# Side chains at the interface of a bL20 minibinder

The target is large ribosomal subunit protein bL20 from Anaeromyxobacter dehalogenans.

Target sequence: MRVKKGFKARRRRNRVLKLAKGFRGRRKNCYRRANQAVERALNYSTRDRRLKRREFRALWIVRINAAARQNGTTYSKLVAALRKAGVEIDRKILADLALALPGDFAAIVKTAQA

Starting binder: DEEEEVRAKIRRERRLIRRAKRAIRRLKRQLKKQRGGKKARKILKLLLKAFRKLLNQAQIVLEKAKVDLAEVLAEKAAEAK

Here is the predicted structure of the unmutated complex.
């Protein structure tokens, strides 16, 4: 099923990486490979941060929108109401608030829509 | 695995704490500069109250996660012997 095409390829790559670890016992080659690994890790970390940021932003918006709809509004209307009132707030922390403290979030929505 | 999961939780809570502190600081500045809308001041005060609660909760979760990490590390040390 879905396992055959993508899953097998991932497992083969992981197996090859394990074998390469066994060769790391050789002192001379380990030093050179460590330098190359640092360069690759730095590049991978930069890409990974961008992908994670995109995924987290979508999740924040979904969470805020879900909480807003439970209170009779939408994400767009809530953000617009806050902006109209002159209140600036980070969407990331607003999503954290909606999840952790739904009662306080509801009070904010009610006040902003008034 | 358990260790890394707990360490990841600690990192997430520390980031949440930093975000909450920054939000509180920014909201305090907005409240001081707010010129007159009663609605805007009420929203800012509600947000400040909520983020102070969030900060307190995140700090409690962080301290619990630190205890969990110490337990995981102690179990690993015992198993290694």
């Amino acid at each position: 099923m879905r396992v055959k095409k993508g899953f097998k390829a991932r497992r083969r790559r992981n197996r090859v990486l394990k074998l390469a670890k066994g060769f790391r016992g050789r002192r001379k080659n380990c030093y050179r490979r460590a330098n190359q690994a640092v360069e690759r890790a730095l590049n991978y970390s930069t890409r990974d941060r961008r992908l994670k940021r995109r995924e987290f932003r979508a999740l924040w918006i979904v969470r805020i929108n879900a909480a807003a709809r439970q209170n009779g509004t939408t994400y767009s209307k809530l953000v617009a109401a806050l902006r109209k009132a002159g209140v600036e707030i980070d969407r990331k922390i607003l999503a954290d608030l909606a999840l952790a403290l739904p009662g306080d979030f509801a009070a904010i929505v009610k006040t902003a829509q008034a | 695995d358990e260790e890394e999961e707990v360490r990841a939780k600690i990192r997430r809570e520390r980031r949440l704490i930093r975000r909450a502190k920054r939000a509180i600081r920014r909201l305090k500045r907005q409240l001081k500069k707010q010129r007159g809308g009663k609605k805007a001041r009420k929203i800012l005060k509600l947000l400040l109250k909520a983020f102070r609660k969030l900060l307190n909760q995140a700090q409690i979760v962080l301290e619990k996660a630190k205890v969990d990490l110490a337990e995981v590390l102690a179990e690993k040390a015992a198993e290694a012997k």

Every structure and every change in binding described here is a prediction, not a measurement.

## The first helix

The first mutant is p.Gln30Tyr. The binder's Gln30 rests against target Glu88 and hydrogen bonds to its backbone. Checked in silico, this looks like a large downgrade from the starting design, which remains the baseline. The binder shifts, and Tyr30 meets target Ile89 and Ile93 while hydrogen bonding to Asp90. These contacts apparently cannot make up for the lost backbone bond and disturbed packing nearby.

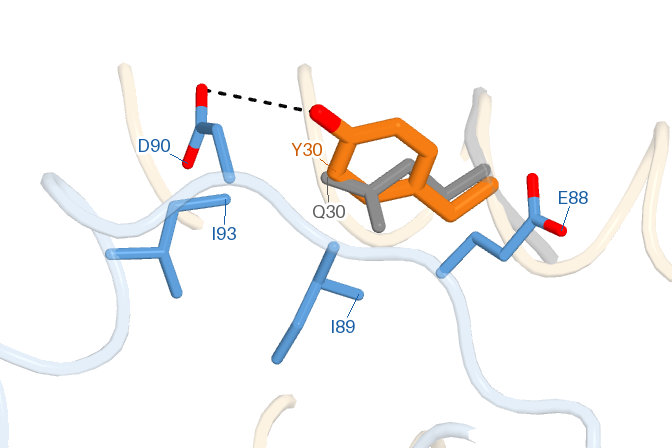
p.Gln30Tyr with the old binder overlaid on the new pose: old side chain gray, new one orange, and target Glu88, Ile89, Asp90 and Ile93 blue. Dashes in these pictures mark polar contacts in a single prediction; the text follows the consensus of the predictions, so the two can differ.

Next comes p.Arg19Tyr/p.Gln34Trp/p.Lys42Leu. Binder Arg19 forms a salt bridge with target Asp96, Gln34 in the loop grazes target Ala85, and Lys42 on the second helix touches target Thr111. This sequence is predicted to bind far more loosely. Tyr19 lies against target Ile93, while the other two keep their partners. Losing the salt bridge may hurt, though no single mutation can be blamed.

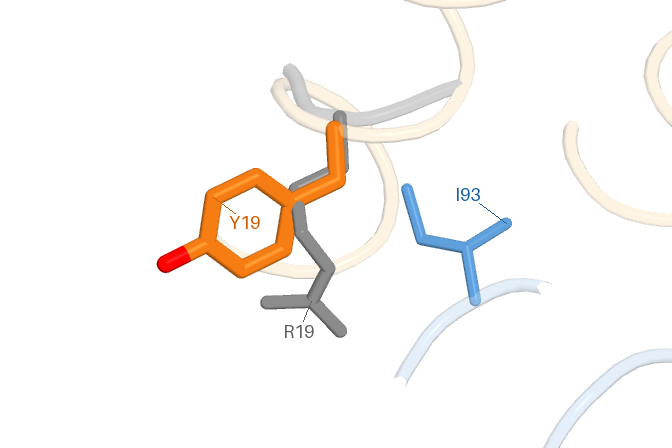
p.Arg19Tyr beside target Ile93, with the old binder overlaid on the new pose.

## The second helix and the loop before it

In p.Lys53Arg/p.Lys64His, binder Lys53 starts out touching target Leu101 and pairing with Asp104, while binder Lys64 has no steady partner. Affinity is expected to match the baseline, so neither mutation is kept. Arg53 preserves the salt bridge and His64 stays unengaged, as might be expected when one positive side chain replaces another and the second site is idle.

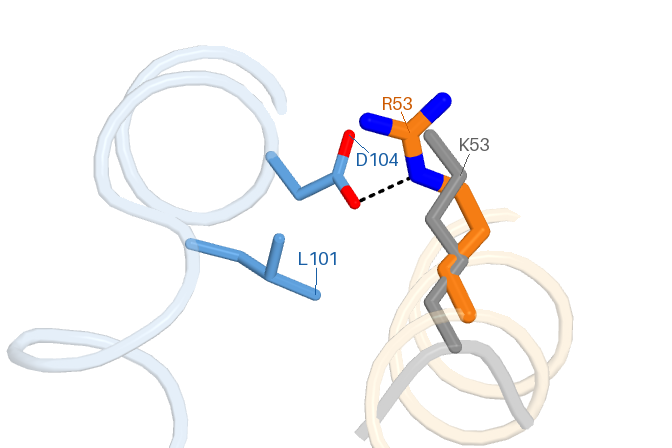
p.Lys53Arg with target Leu101 and Asp104.

Now consider p.Leu47Trp/p.Lys53Arg/p.Glu71Ile. Binder Leu47 sits against target Ile89 and Ile108, Lys53 pairs with target Asp104, and binder Glu71 makes no lasting contact. The result is modelled as a much looser binder. Trp47 additionally reaches target Leu94 and Leu97, but neighboring binder residues lose packing. Since Arg53 keeps the bridge and Ile71 remains free, crowding by the bulky indole is the likeliest cause.

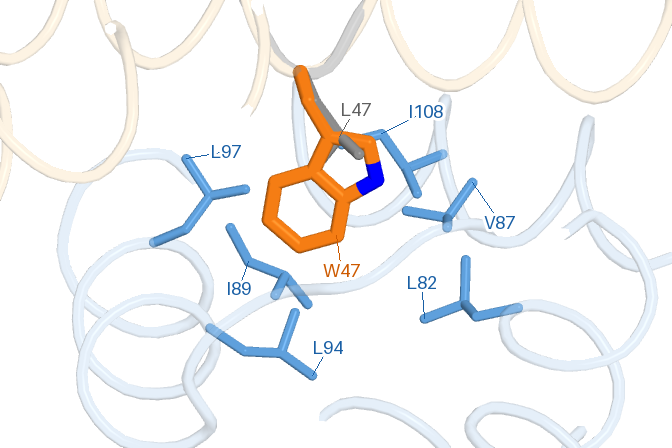
p.Leu47Trp among target Leu82, Val87, Ile89, Leu94, Leu97 and Ile108.

Two leucines change in p.Leu44Ile/p.Leu46Val: Leu44 touches target Val87, and Leu46 touches target Ile108 and Thr111. The computed outcome is no real change, and the baseline stands. Ile44 keeps its partner, while Val46 settles against target Ala107 and Ile108. Both remain aliphatic, which probably suits this largely nonpolar surface.

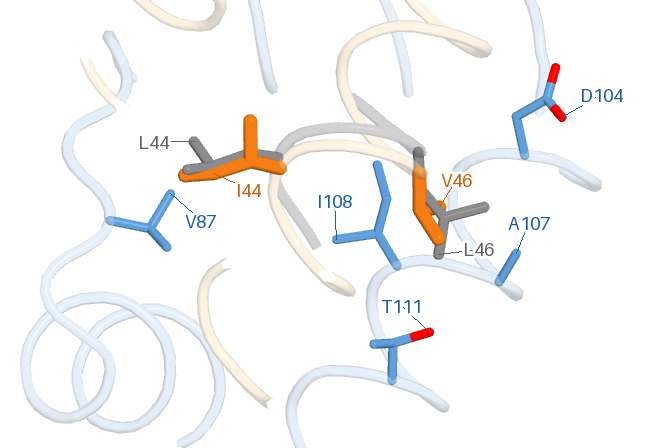
p.Leu44Ile/p.Leu46Val with target Val87, Asp104, Ala107, Ile108 and Thr111.

In the loop, p.Gln34Phe replaces the glutamine that brushes target Ala85. In silico, it looks like a downgrade. Phe34 finds no stable partner, and binder Gln30 loses its hold on target Glu88. That backbone bond also vanishes in the mutant containing Trp34, so an aromatic ring here may unsettle the end of the first helix.

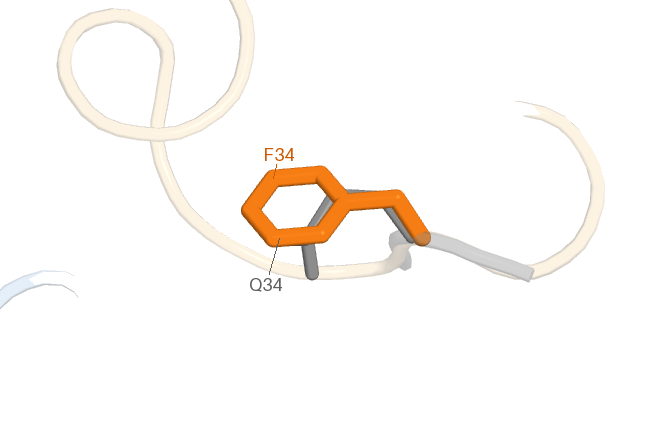
p.Gln34Phe, with the old binder overlaid on the new pose.

On its own, p.Leu46Val shortens the side chain facing target Ile108 and Thr111. This sequence is predicted to bind slightly more tightly and becomes the baseline. Val46 again contacts target Ala107 and Ile108, and binder Leu27 now reaches target Ile89. A smaller hydrophobic residue may let the helices seat a little more comfortably.

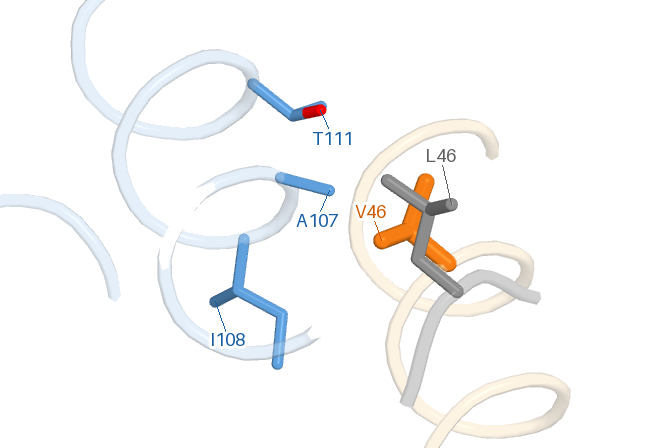
p.Leu46Val with target Ala107, Ile108 and Thr111.

## Along both helices

The next mutant is p.Glu13Thr/p.Lys53Arg/p.Lys64His. Binder Lys53 pairs with target Asp104, while the binder's Glu13, on the first helix, and Lys64 have no steady contacts. The model shows a gain in affinity, and all three mutations are carried forward.

The pose shifts. His64 now lies against target Val16, Leu17, Ala20 and Tyr31, Arg53 touches target Leu101 while keeping its bridge, and Thr13 skims target Leu42. Binder Glu2 and Lys9 gain salt bridges to target Arg12 and Glu39, respectively. This broader interface plausibly explains the gain. Arg53 and His64 make no difference in their earlier pairing, so Thr13 or the Val46 background may matter, but neither is isolated as the cause.

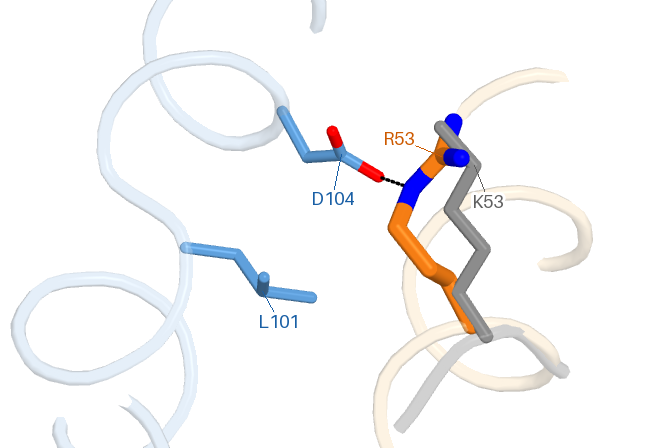
p.Lys53Arg with target Leu101 and Asp104, the old binder overlaid on the new pose.

With p.Gly37Asn/p.Leu44Ile, the positions under test are an unengaged loop glycine and the leucine on target Val87. The mutant is predicted to be about as tight a binder as the baseline and is set aside. Asn37 hydrogen bonds to the backbone of target Ala85, and Ile44 stays on target Val87. The new bond may only repay the cost of displacing water.

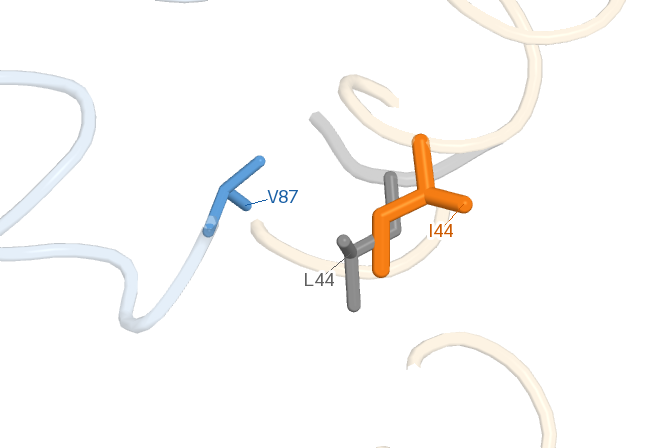
p.Leu44Ile against target Val87.

Three changes arrive in p.Ala23Leu/p.Gln30Arg/p.Asp68Phe. Binder Ala23 touches target Ile93, Gln30 bonds to the backbone of target Glu88, and Asp68 pairs with target Arg12 beside Val16. The computed outcome is a steep decline. Leu23 keeps its partner, Arg30 bonds to the backbone of target Gly86 instead, and Phe68 lies on target Arg12, Arg13 and Val16 without a salt bridge. Losing either polar link could contribute, as could extra bulk at position 23.

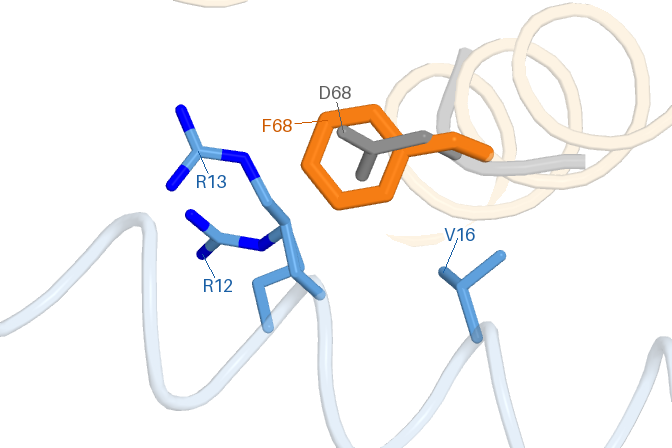
p.Asp68Phe with target Arg12, Arg13 and Val16.

At the binder's C-terminus, p.Lys81Gln alters a residue with no regular target contact. In silico it looks like a wash, and the baseline is unchanged. Gln81 is equally unengaged, suggesting that this terminal charge matters little.

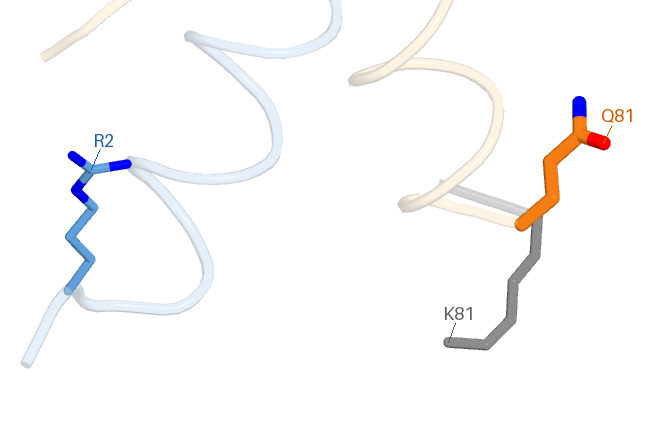
p.Lys81Gln with target Arg2.

## The length of the second helix

The mutant p.Ile43Leu/p.Phe51Tyr/p.Ile60Phe changes three hydrophobic residues. Ile43 touches target Val87, Thr111 and Ala112; Phe51 covers target Ile89, Ile93 and Leu97; Ile60 meets target Tyr31 and Ala34. The sequence is predicted to bind more loosely. Leu43 adds target Leu82, Tyr51 hydrogen bonds to target Asp96 and the Ile93 backbone, and Phe60 rests on target Arg27 and Tyr31. Placing a hydroxyl in an oily patch may be costly, but the contacts do not single out a cause.

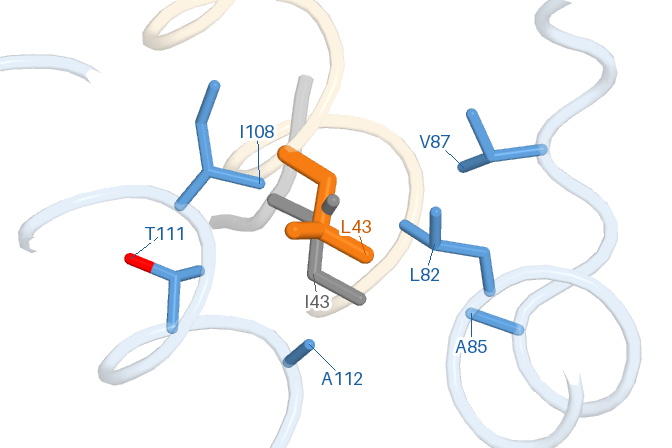
p.Ile43Leu among target Leu82, Ala85, Val87, Ile108, Thr111 and Ala112.

Further along, p.Glu71Ile removes a glutamate that now pairs with target Arg15 and touches Arg12, Val16 and Leu19. Expected affinity is on a par with the baseline, so Glu71 stays. Ile71 retains only packing against target Arg15. The salt bridge seems dispensable, perhaps because water competes well for both charges.

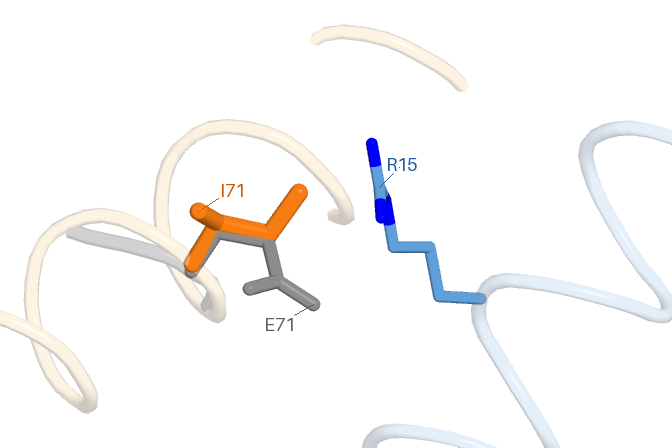
p.Glu71Ile beside target Arg15, with the old binder overlaid on the new pose.

Next under evaluation is p.Ile43Phe/p.Gln57Ile/p.Gln59Trp. Binder Ile43 sits on target Val87, Thr111 and Ala112, Gln57 touches target Ala34, and binder Gln59 has no consistent partner. The modelled binder is about as tight as the baseline and is not kept. In a shifted pose, Phe43 reaches target Ala81, Leu82, Ala85 and Ile108, Ile57 adds target Val38 and Leu101, and Trp59 finds target Arg12 and Val16. Lost salt bridges from binder Glu2 and Arg19 may cancel the extra packing.

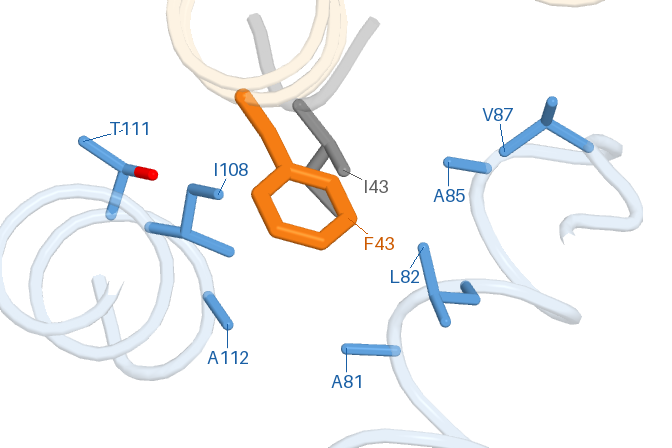
p.Ile43Phe among target Ala81, Leu82, Ala85, Val87, Ile108, Thr111 and Ala112.

In p.Val61Phe/p.His64Gly/p.Glu79Tyr, the outgoing residues are Val61 on target Ala34, Asn35 and Val38, His64 on the patch around target Ala20 and Tyr31, and Glu79 paired with target Lys8. Predicted binding is essentially unchanged, and the baseline holds. Phe61 extends to target Glu39 and Leu42, Gly64 hardly reaches target Tyr31, and Tyr79 disengages. Either the phenylalanine offsets the losses, or His64 contributes less than its contacts suggest.

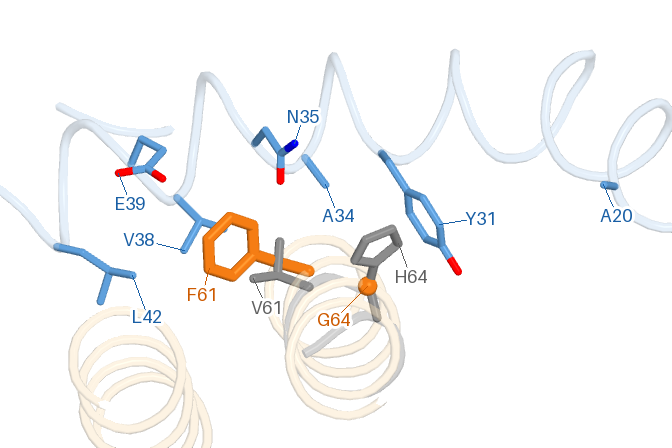
p.Val61Phe/p.His64Gly with target Ala20, Tyr31, Ala34, Asn35, Val38, Glu39 and Leu42.

The pair p.Phe51Ala/p.Lys81Gln removes the ring lying on target Ile89, Ile93 and Leu97 and changes the free terminal lysine. Checked in silico, it looks like a slight upgrade, and both mutations join the baseline. Ala51 only grazes target Leu97, but binder Leu47 regains target Ile89 and binder Leu54 reaches target Leu97. Since p.Lys81Gln alone is neutral, the alanine probably deserves the credit, perhaps by giving its neighbors room to settle.

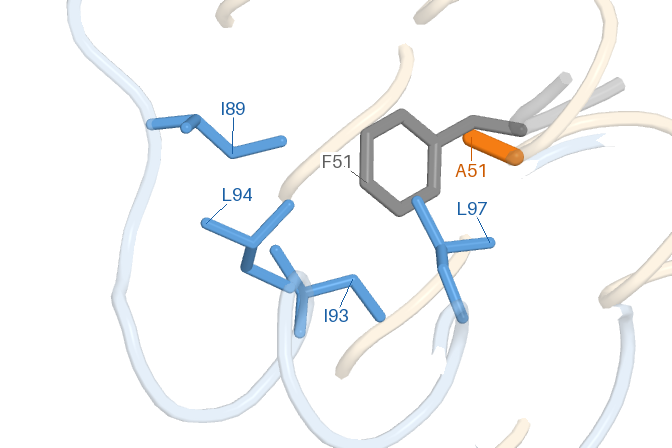
p.Phe51Ala with target Ile89, Ile93, Leu94 and Leu97.

## Charged parts of the target surface

Back on the first helix, p.Arg19Lys replaces the arginine that pairs with target Asp96 while lying close to the target's like-charged Lys92. The sequence is predicted to bind with unchanged tightness, so Arg19 remains. Lys19 keeps the salt bridge and touches target Lys92 and Ile93, suggesting that either positive residue will serve.

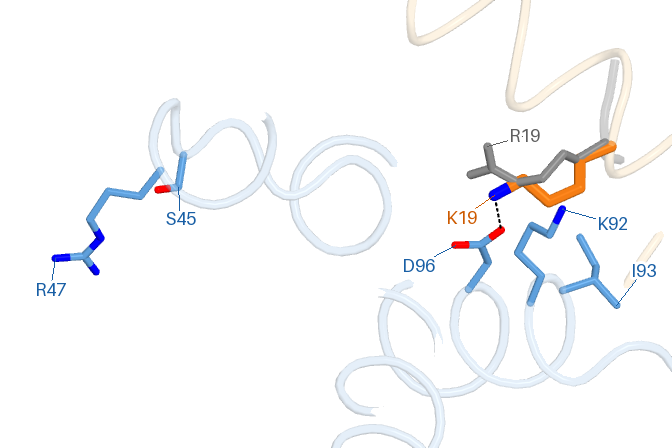
p.Arg19Lys with target Ser45, Arg47, Lys92, Ile93 and Asp96.

Near the end of the second helix, p.Ala78Leu enlarges an alanine with no steady target contact. Computed affinity stays level with the baseline, and the mutation is left out. Leu78 reaches target Ala9, Arg12 and Arg13, but this highly charged surface probably offers a leucine little hydrophobic burial.

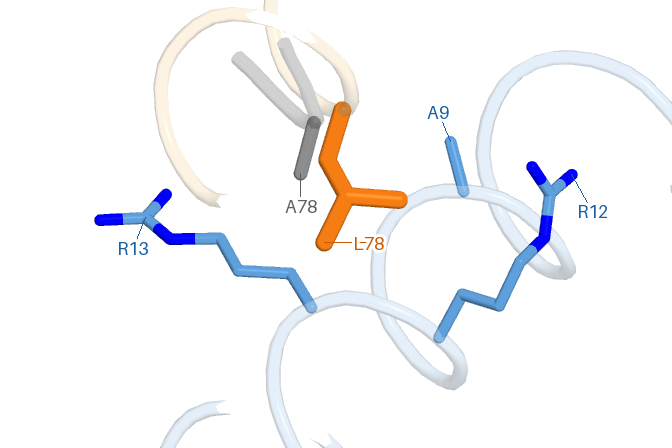
p.Ala78Leu with target Ala9, Arg12 and Arg13, the old binder overlaid on the new pose.

## The whole interface

The best design in the series carries p.Glu13Thr/p.Leu46Val/p.Phe51Ala/p.Lys53Arg/p.Lys64His/p.Lys81Gln. It is predicted to bind far better than the start, with a confidently modelled interface.

Its sequence: DEEEEVRAKIRRTRRLIRRAKRAIRRLKRQLKKQRGGKKARKILKVLLKAARRLLNQAQIVLEHAKVDLAEVLAEKAAEAQ

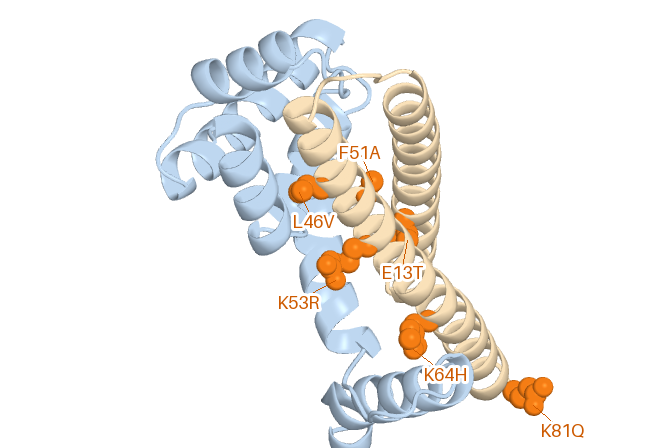
The final complex, with the target pale blue, the binder pale orange and side chains that differ from the start as orange spheres.

The predictions favor modestly sized hydrophobic side chains against the target's Val87, Ile89, Leu97 and Ile108. On the binder, that means Ile43, Leu44 and Leu47, with slight preferences for valine at 46 and alanine at 51. Around this core, they favor binder Gln30 on the backbone of target Glu88, and positive residues at 19 and 53 facing target Asp96 and Asp104.

They also favor a pose that reaches the target's N-terminal helices, where binder Ile60, Val61 and His64 supply packing and binder Glu2, Lys9 and Asp68 meet opposite charges. Individual contacts there can be replaceable, as the mutants at 64, 71 and 79 suggest.

The clearest things to avoid are tyrosine at binder position 30 and phenylalanine at 34. Tryptophan at 47, tyrosine at 19 or 51 and phenylalanine at 68 are also suspect, though each appears only alongside other mutations. Larger side chains often touch more of this target without improving predicted binding.